Side-chain choices in a minibinder against bacterial dihydrofolate reductase

The target, a bacterial dihydrofolate reductase: MISFLWAQDEKGVIGRNNQLPWYIPEDLKYFKKTTMGHPIVMGRKTFESIGKPLPGRQNIIITRDENFCAKDCLVLQSKHQLLNWADQQDKEVFITGGAEIFGLFMDKVDRLYVTKIFANIEGDTYFPIIDWSEWELVSSEKGPKNEENPYDYEFQVYERK

The starting minibinder, 63 residues long: MKNLSDEELFKLQYKIAQRYSPRRSMRKLRKMGFEVTDEIKENLRDMVALFAGFAQYNDEDDQ

Predicted starting complex, target first:
Amino acid sequence: MISFLWAQDEKGVIGRNNQLPWYIPEDLKYFKKTTMGHPIVMGRKTFESIGKPLPGRQNIIITRDENFCAKDCLVLQSKHQLLNWADQQDKEVFITGGAEIFGLFMDKVDRLYVTKIFANIEGDTYFPIIDWSEWELVSSEKGPKNEENPYDYEFQVYERK
Amino acid sequence: MKNLSDEELFKLQYKIAQRYSPRRSMRKLRKMGFEVTDEIKENLRDMVALFAGFAQYNDEDDQ
């Protein structure tokens, strides 16, 4: 099972000026809780930004560079290699980004974990287009409010119809 | 140094991690007088992982 995990506003905004345009600490807690004990998949640039593998999760890096190595990580070279590897897993596999990696797997993703922020937030970066008519909402949970977040938001889970 | 509340320190980590790698974020926190605990290191890595899907880090901004 291949899943995406991300946060966006009502229009699909995910960033502004290379930053999140919101402060939602509960979304970080949700990311950690949801991915803990599961394989996580990222691009090489994302891994290099982190610098070390995230604890408690199987870190998988996708890159075309056959010579790239990372300690305590699985390095794969293609979409096909990941799909084959994931078919052998009992656990849900999370694709955590970046945007290029989400686009690469959009046709194969089974489940969407989206933190939906109910606002129109000014931004310059958008999540790849999703035809939501192909997806069924199967879970929704209101996020707790905080003093610095003026927005309502939900942790939503969708499955492909 | 003035002590921040746990929530204020977490918010500082969250803001720094949007612009800087975990290594640079740790250095900035130490320069501000904060002890970088194992919990802070783990927070910074999770924050960068969450943000880096849609953000680009530029170590040159450290100038």

The site is a cleft lined by the target's nonpolar Leu20, Leu28, Phe31, Ile50 and Leu54, with acidic Asp27 inside and basic Lys32, Lys52 and Arg57 to one side. The binder's third helix occupies the cleft, its first lies along the target's Gln19 to Leu28, and its second meets the target's Ile50. All structures and binding effects described here come from computation, not measurement. Each design is compared with the reference, the best design up to that point.

The predicted binding verdict on Y14W is an improvement. In the binder's first helix, Tyr14 rests against the target's Tyr23, whereas Trp14 also reaches Leu20 and Ile24. The larger ring probably helps in this setting by covering more nonpolar surface, although the binder's Phe54 loses contact with the target's Phe102 and Phe127. Y14W is carried forward.

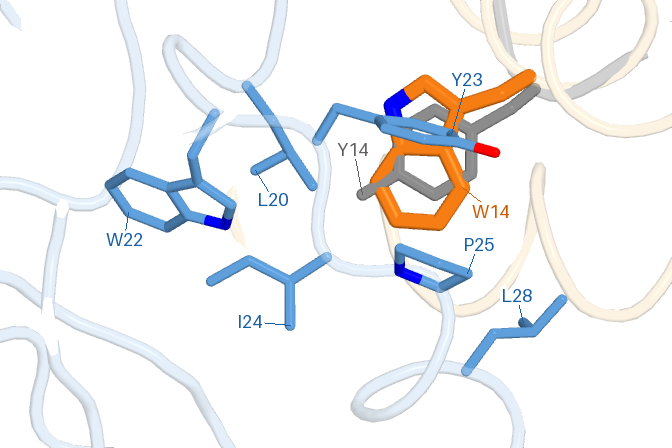
Y14W near the target's Leu20, Tyr23 and Ile24, with the old side chain in gray, the new one in orange and target residues in blue. Dashes in these pictures mark polar contacts in a single prediction; the text goes by what most predictions agree on, which may be fewer bonds.

In terms of modelled binding, R45P is neither a gain nor a loss. Arg45, in the binder's third helix, lies against the target's Ile50 and Lys52, bringing like charges together. Proline removes that charge and still touches Lys52, but gives up Ile50, and the binder's Asp46 loses its salt bridge to the target's Lys32. These effects may cancel, and Arg45 stays.

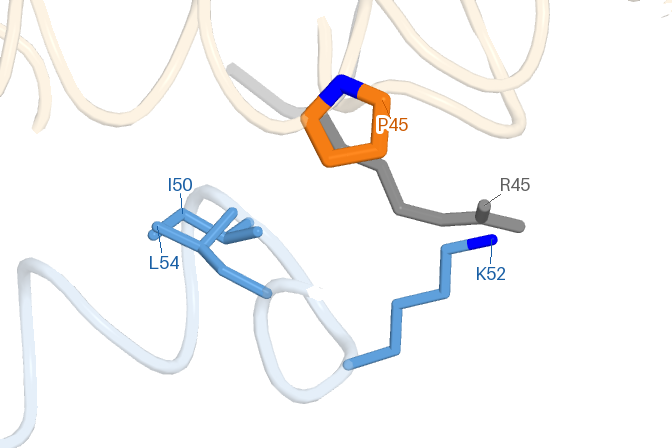
R45P beside the target's Ile50, Lys52 and Leu54.

The computation places D46E level with the reference. The binder's Asp46 forms salt bridges from the third helix to the target's Lys32 and Arg57. The longer glutamate keeps only the bridge to Arg57, but lies along the target's Leu28, Lys32 and Leu54. The exchange appears even and is not adopted.

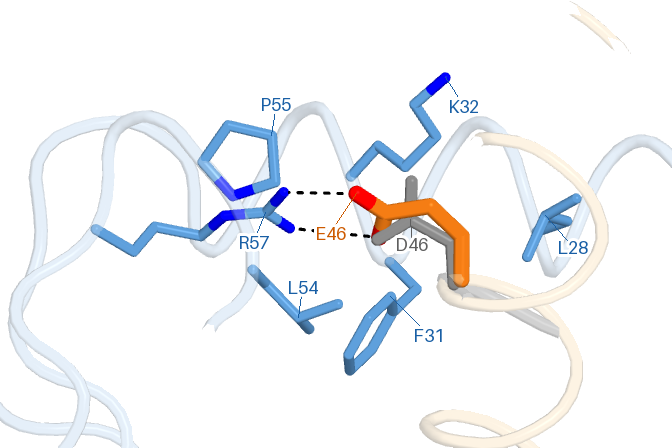
D46E among the target's Leu28, Lys32, Leu54 and Arg57.

With D59G, predicted binding holds steady. Asp59, in the binder's tail, only grazes the target's Lys45, and glycine makes no lasting contact. There seems to be little to lose here, and the reference is unchanged.

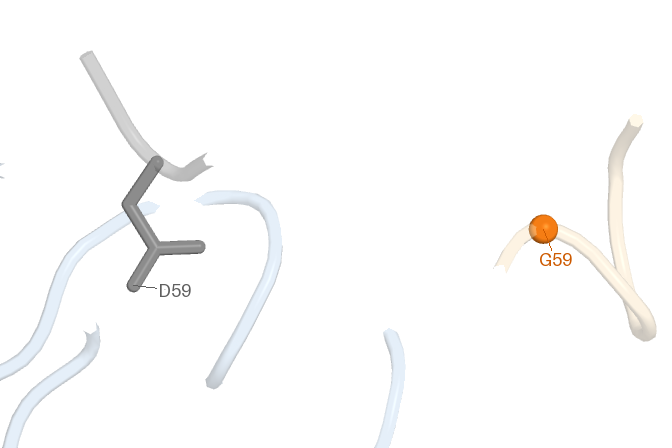
D59G, with the old binder laid onto the new pose and no target residue near enough to draw.

For expected binding, K11V/Q18V/D46V/E60Y is a step backward. The valines remove polar links to the target: Lys11's salt bridge to Glu148, Gln18's hydrogen bond to the Leu20 backbone, and Asp46's bridges to Lys32 and Arg57. In the binder's tail, Tyr60 replaces an unengaged glutamate, settles against a target patch including Ile62, Arg64 and Glu100, and adds hydrogen bonds. The lost links may outweigh this new surface, but no single mutation can be blamed. None is kept.

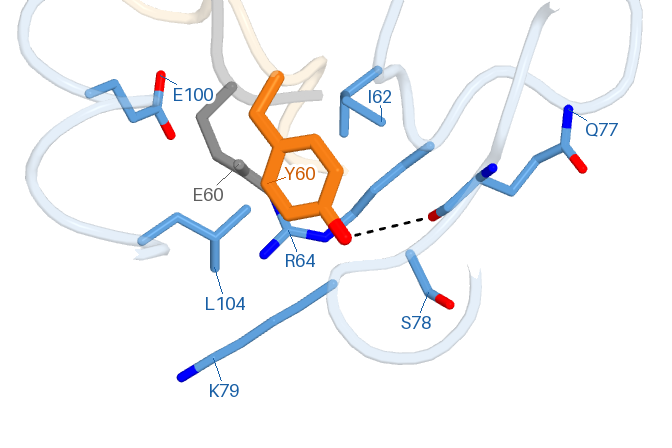
E60Y near the target's Ile62, Arg64, Gln77 and Glu100.

The prediction puts W14M far below the reference. The binder's Trp14 covers the target's Leu20, Tyr23 and Ile24, but with methionine the binder cannot be placed reliably, so there are no new contacts to compare. One plausible reading is that a flexible chain cannot stand in for a flat aromatic ring on this surface. Trp14 remains.

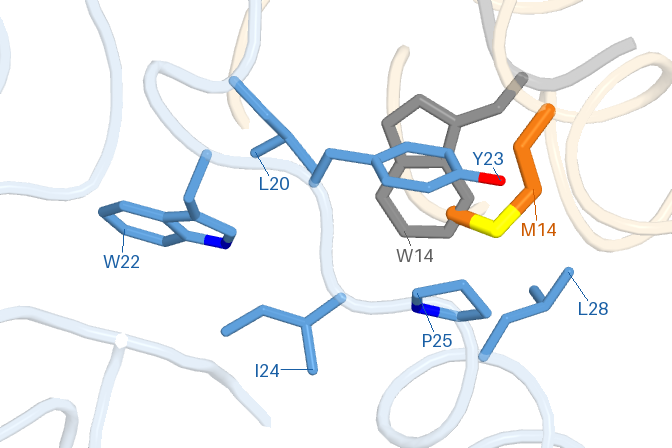
W14M with the target's Leu20, Tyr23, Ile24 and their neighbors.

The computed verdict on K11T/R45P/A52I/E60D is much weaker binding. The binder's Thr11 trades a salt bridge with the target's Glu148 for hydrogen bonds to that residue and Tyr23. Pro45 again gives up the target's Ile50, and Asp60 only brushes the target's Arg44 and Lys45. In the third helix, Ala52 touches the target's Thr46, and the bulkier Ile52 meets Ser49 as well. Since R45P alone is neutral, the cause presumably lies in the other mutations or their combination, perhaps crowding at position 52, but the contacts do not settle it. The set is discarded.

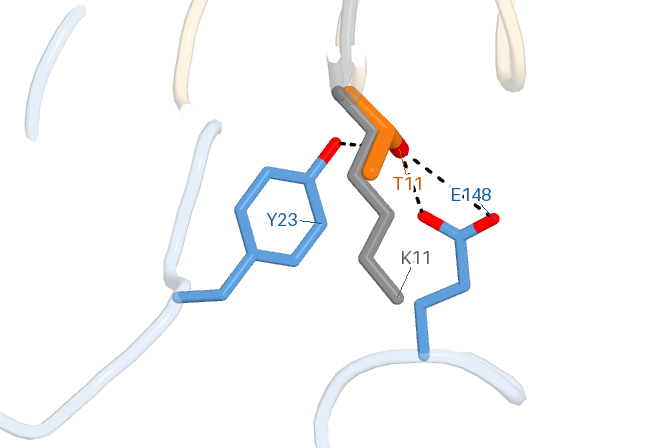
K11T beside the target's Tyr23 and Glu148.

In predicted binding, D46E/L50Y/A52G/G53M is an improvement over the reference. All four mutations lie in the binder's third helix. Tyr50 keeps leucine's contacts with the target's Leu28 and Phe31, reaches Leu20, and hydrogen bonds to Trp22 and Asp27. A ring tipped with a hydroxyl suits a greasy pocket that holds an acid. Met53 extends to the target's Leu5, Phe31 and Thr96, where glycine offered no side chain.

Meanwhile, the binder's Gly52 eases away from the target's Thr46, and Glu46 keeps the salt bridge to the target's Arg57. Fuller occupation of the cleft is a reasonable explanation, especially as D46E alone is neutral, but the credit belongs to the group. All four are carried forward.

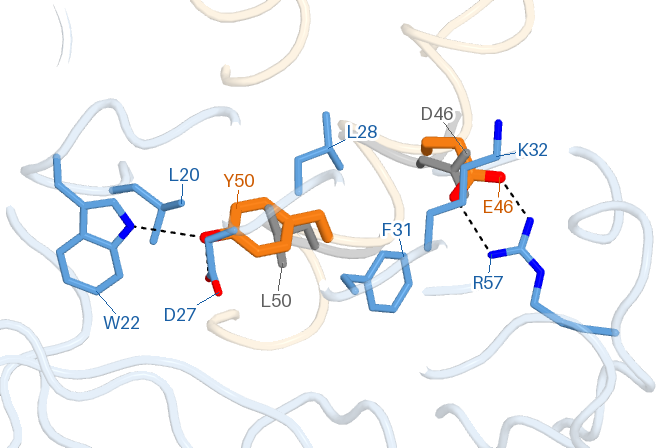
L50Y and D46E with the target's Trp22, Asp27, Phe31, Lys32 and Arg57.

Modelling ranks E7V alongside the reference. Glu7, in the binder's first helix, sits against the target's similarly charged Glu148. Valine removes the repulsion but hardly reaches the target, which may explain why nothing is gained. Glu7 stays.

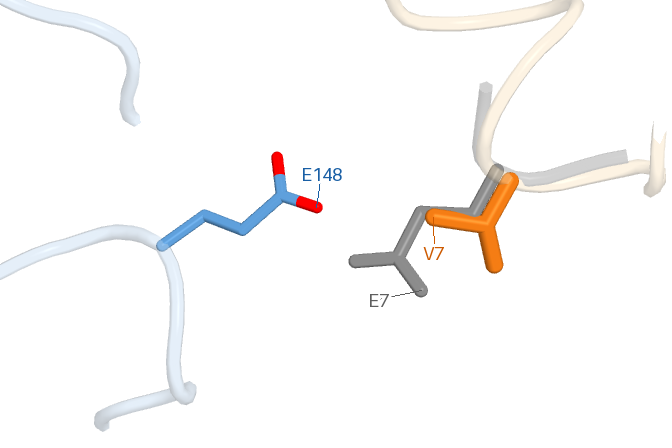
E7V near the target's Glu148.

With P22A, predicted binding improves. In the binder's second helix, both proline and alanine touch the target's Ile50, but Ala22 adds a backbone hydrogen bond with the target's Ser49. Proline lacks an amide hydrogen, so supplying one on a small residue probably permits the bond. Elsewhere, the binder's Ser21 meets the target's Ser49, its Asn58 meets Glu100, and its Gly52 forms a backbone hydrogen bond with Gly98. This design becomes the reference.

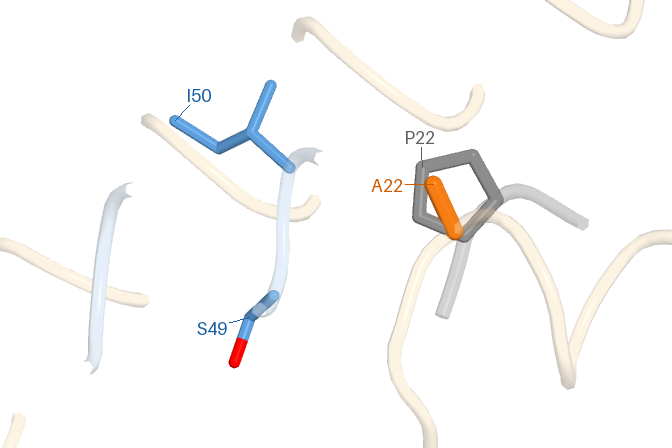
P22A beside the target's Ser49 and Ile50.

In terms of computed binding, R19K/A22E/F54R/E60R is a large step backward. The binder's Phe54 nestles among the target's Ala7, Ile14, Leu20 and Trp22. Arg54 lies against the target's Trp6 and Ala7 and pairs with Asp27, but a salt bridge may not repay the cost of burying a charge. The binder's Glu22 loses alanine's hold on the target's Ser49 and Ile50, while Lys19 and Arg60 make little or no contact. The whole binder also shifts, so the loss cannot be assigned to one position. The reference stands.

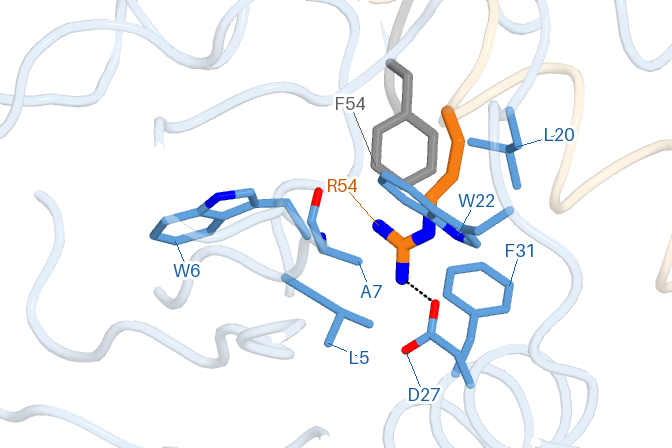
F54R among the target's Trp6, Ala7, Leu20, Trp22 and Asp27.

The calculation leaves E60K even with the reference. Glu60, in the binder's tail, rests on the target's Arg64, while lysine finds no stable partner. Tolerance of a charge reversal suggests that this contact contributes little. The mutation is not retained.

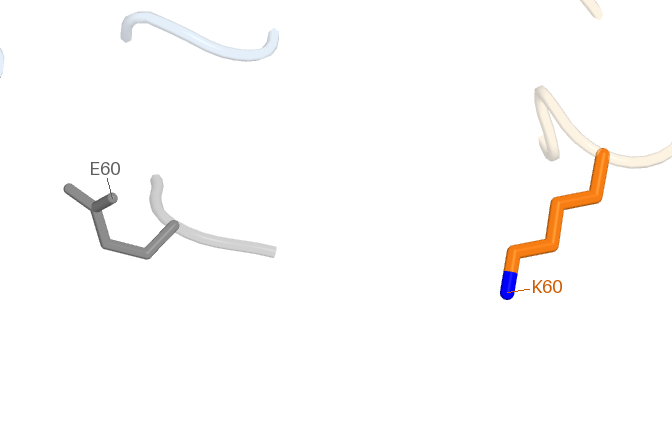
E60K, with the old binder overlaid on the new pose and no target residue within drawing distance.

The predicted verdict on R19Y is unchanged binding. Arg19, in the binder's first helix, skims the target's Gln19, whereas tyrosine lies against it and forms a hydrogen bond. Such a bond may do little more than replace one to water. The binder keeps Arg19.

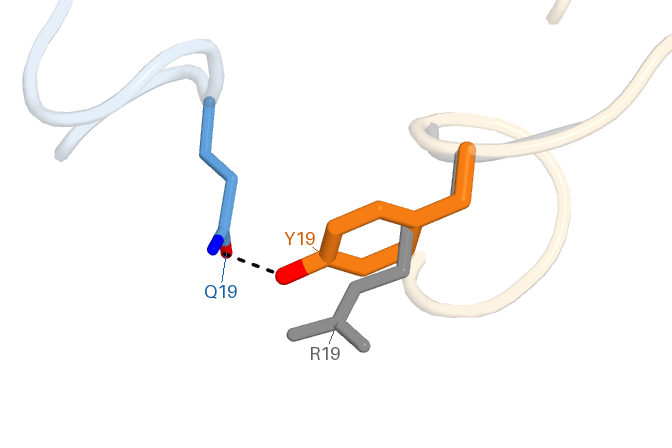
R19Y beside the target's Gln19.

For modelled binding, Y57V is neither an advance nor a setback. The binder's Tyr57 leans on the target's Lys45 and hydrogen bonds to Thr46, and valine does neither. These tail contacts appear dispensable, but with no gain from the change, Tyr57 stays.

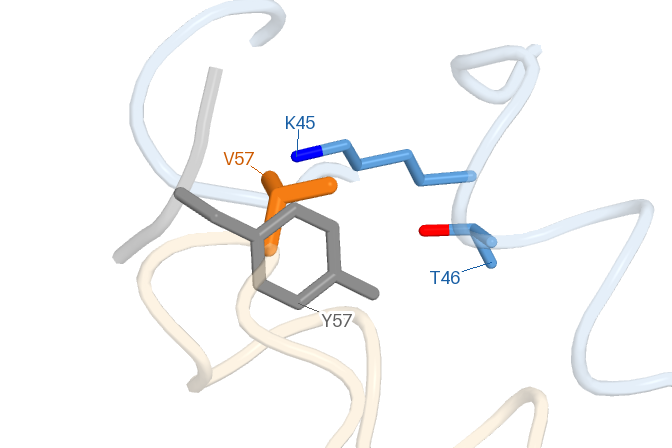
Y57V near the target's Lys45 and Thr46.

The prediction places W14Y level with the reference. The binder's Trp14 now spans the target's Tyr23, Ile24, Pro25 and Leu28, and tyrosine retains Tyr23 and Leu28. Tryptophan's advantage in the starting design therefore depends on context, perhaps because the remodelled third helix now carries more of the interface. Trp14 is kept.

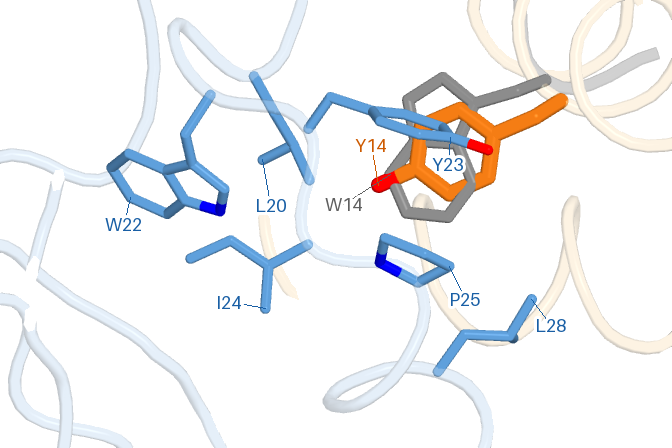
W14Y with the target's Tyr23, Ile24, Pro25 and Leu28.

With K11R, expected binding is steady. Both side chains reach from the binder's first helix to the target's Tyr23, but arginine does not keep lysine's salt bridge to the target's Glu148. That bridge seems unnecessary in this background, and the reference keeps Lys11.

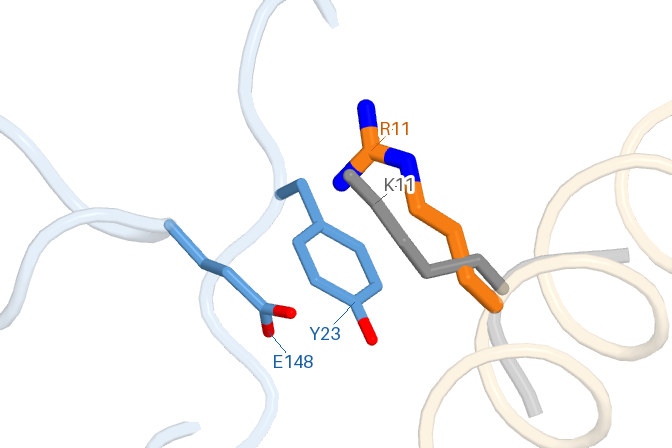
K11R beside the target's Tyr23 and Glu148.

The best design overall carries Y14W/P22A/D46E/L50Y/A52G/G53M. Its predicted binding ranks far above that of the start, and its interface is modelled with confidence.

Its sequence: MKNLSDEELFKLQWKIAQRYSARRSMRKLRKMGFEVTDEIKENLREMVAYFGMFAQYNDEDDQ

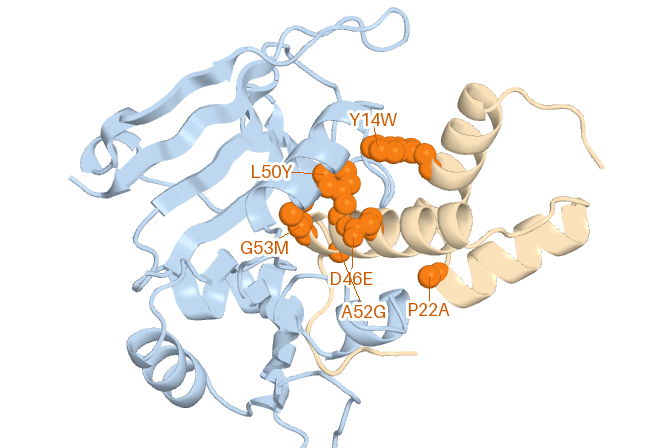
The whole final complex, with the target in pale blue, the binder in pale orange and the side chains that differ from the start as orange spheres.

The predictions favor a binder whose third helix fills the cleft and matches its chemistry. Tyr50, Gly52 and Met53 are favored as a set, offering a hydrogen bond to the target's Asp27, a close backbone approach to its Gly98, and nonpolar bulk against its Leu5 and Phe31. The binder's Phe54 occupies the adjoining nonpolar pocket, and either acid at position 46 can pair with the target's Arg57. Outside that helix, the predictions favor alanine at binder position 22 and an aromatic ring at 14, where tryptophan matches or beats tyrosine.

The single changes tried at binder positions 7, 11, 19, 45, 57, 59 and 60 make little predicted difference. The clearest thing to avoid is methionine in place of the ring at 14. On the less certain evidence of combined mutations, the predictions also discourage charge at 22 or 54, bulk at 52, and stripping the polar contacts from 11, 18 and 46 together.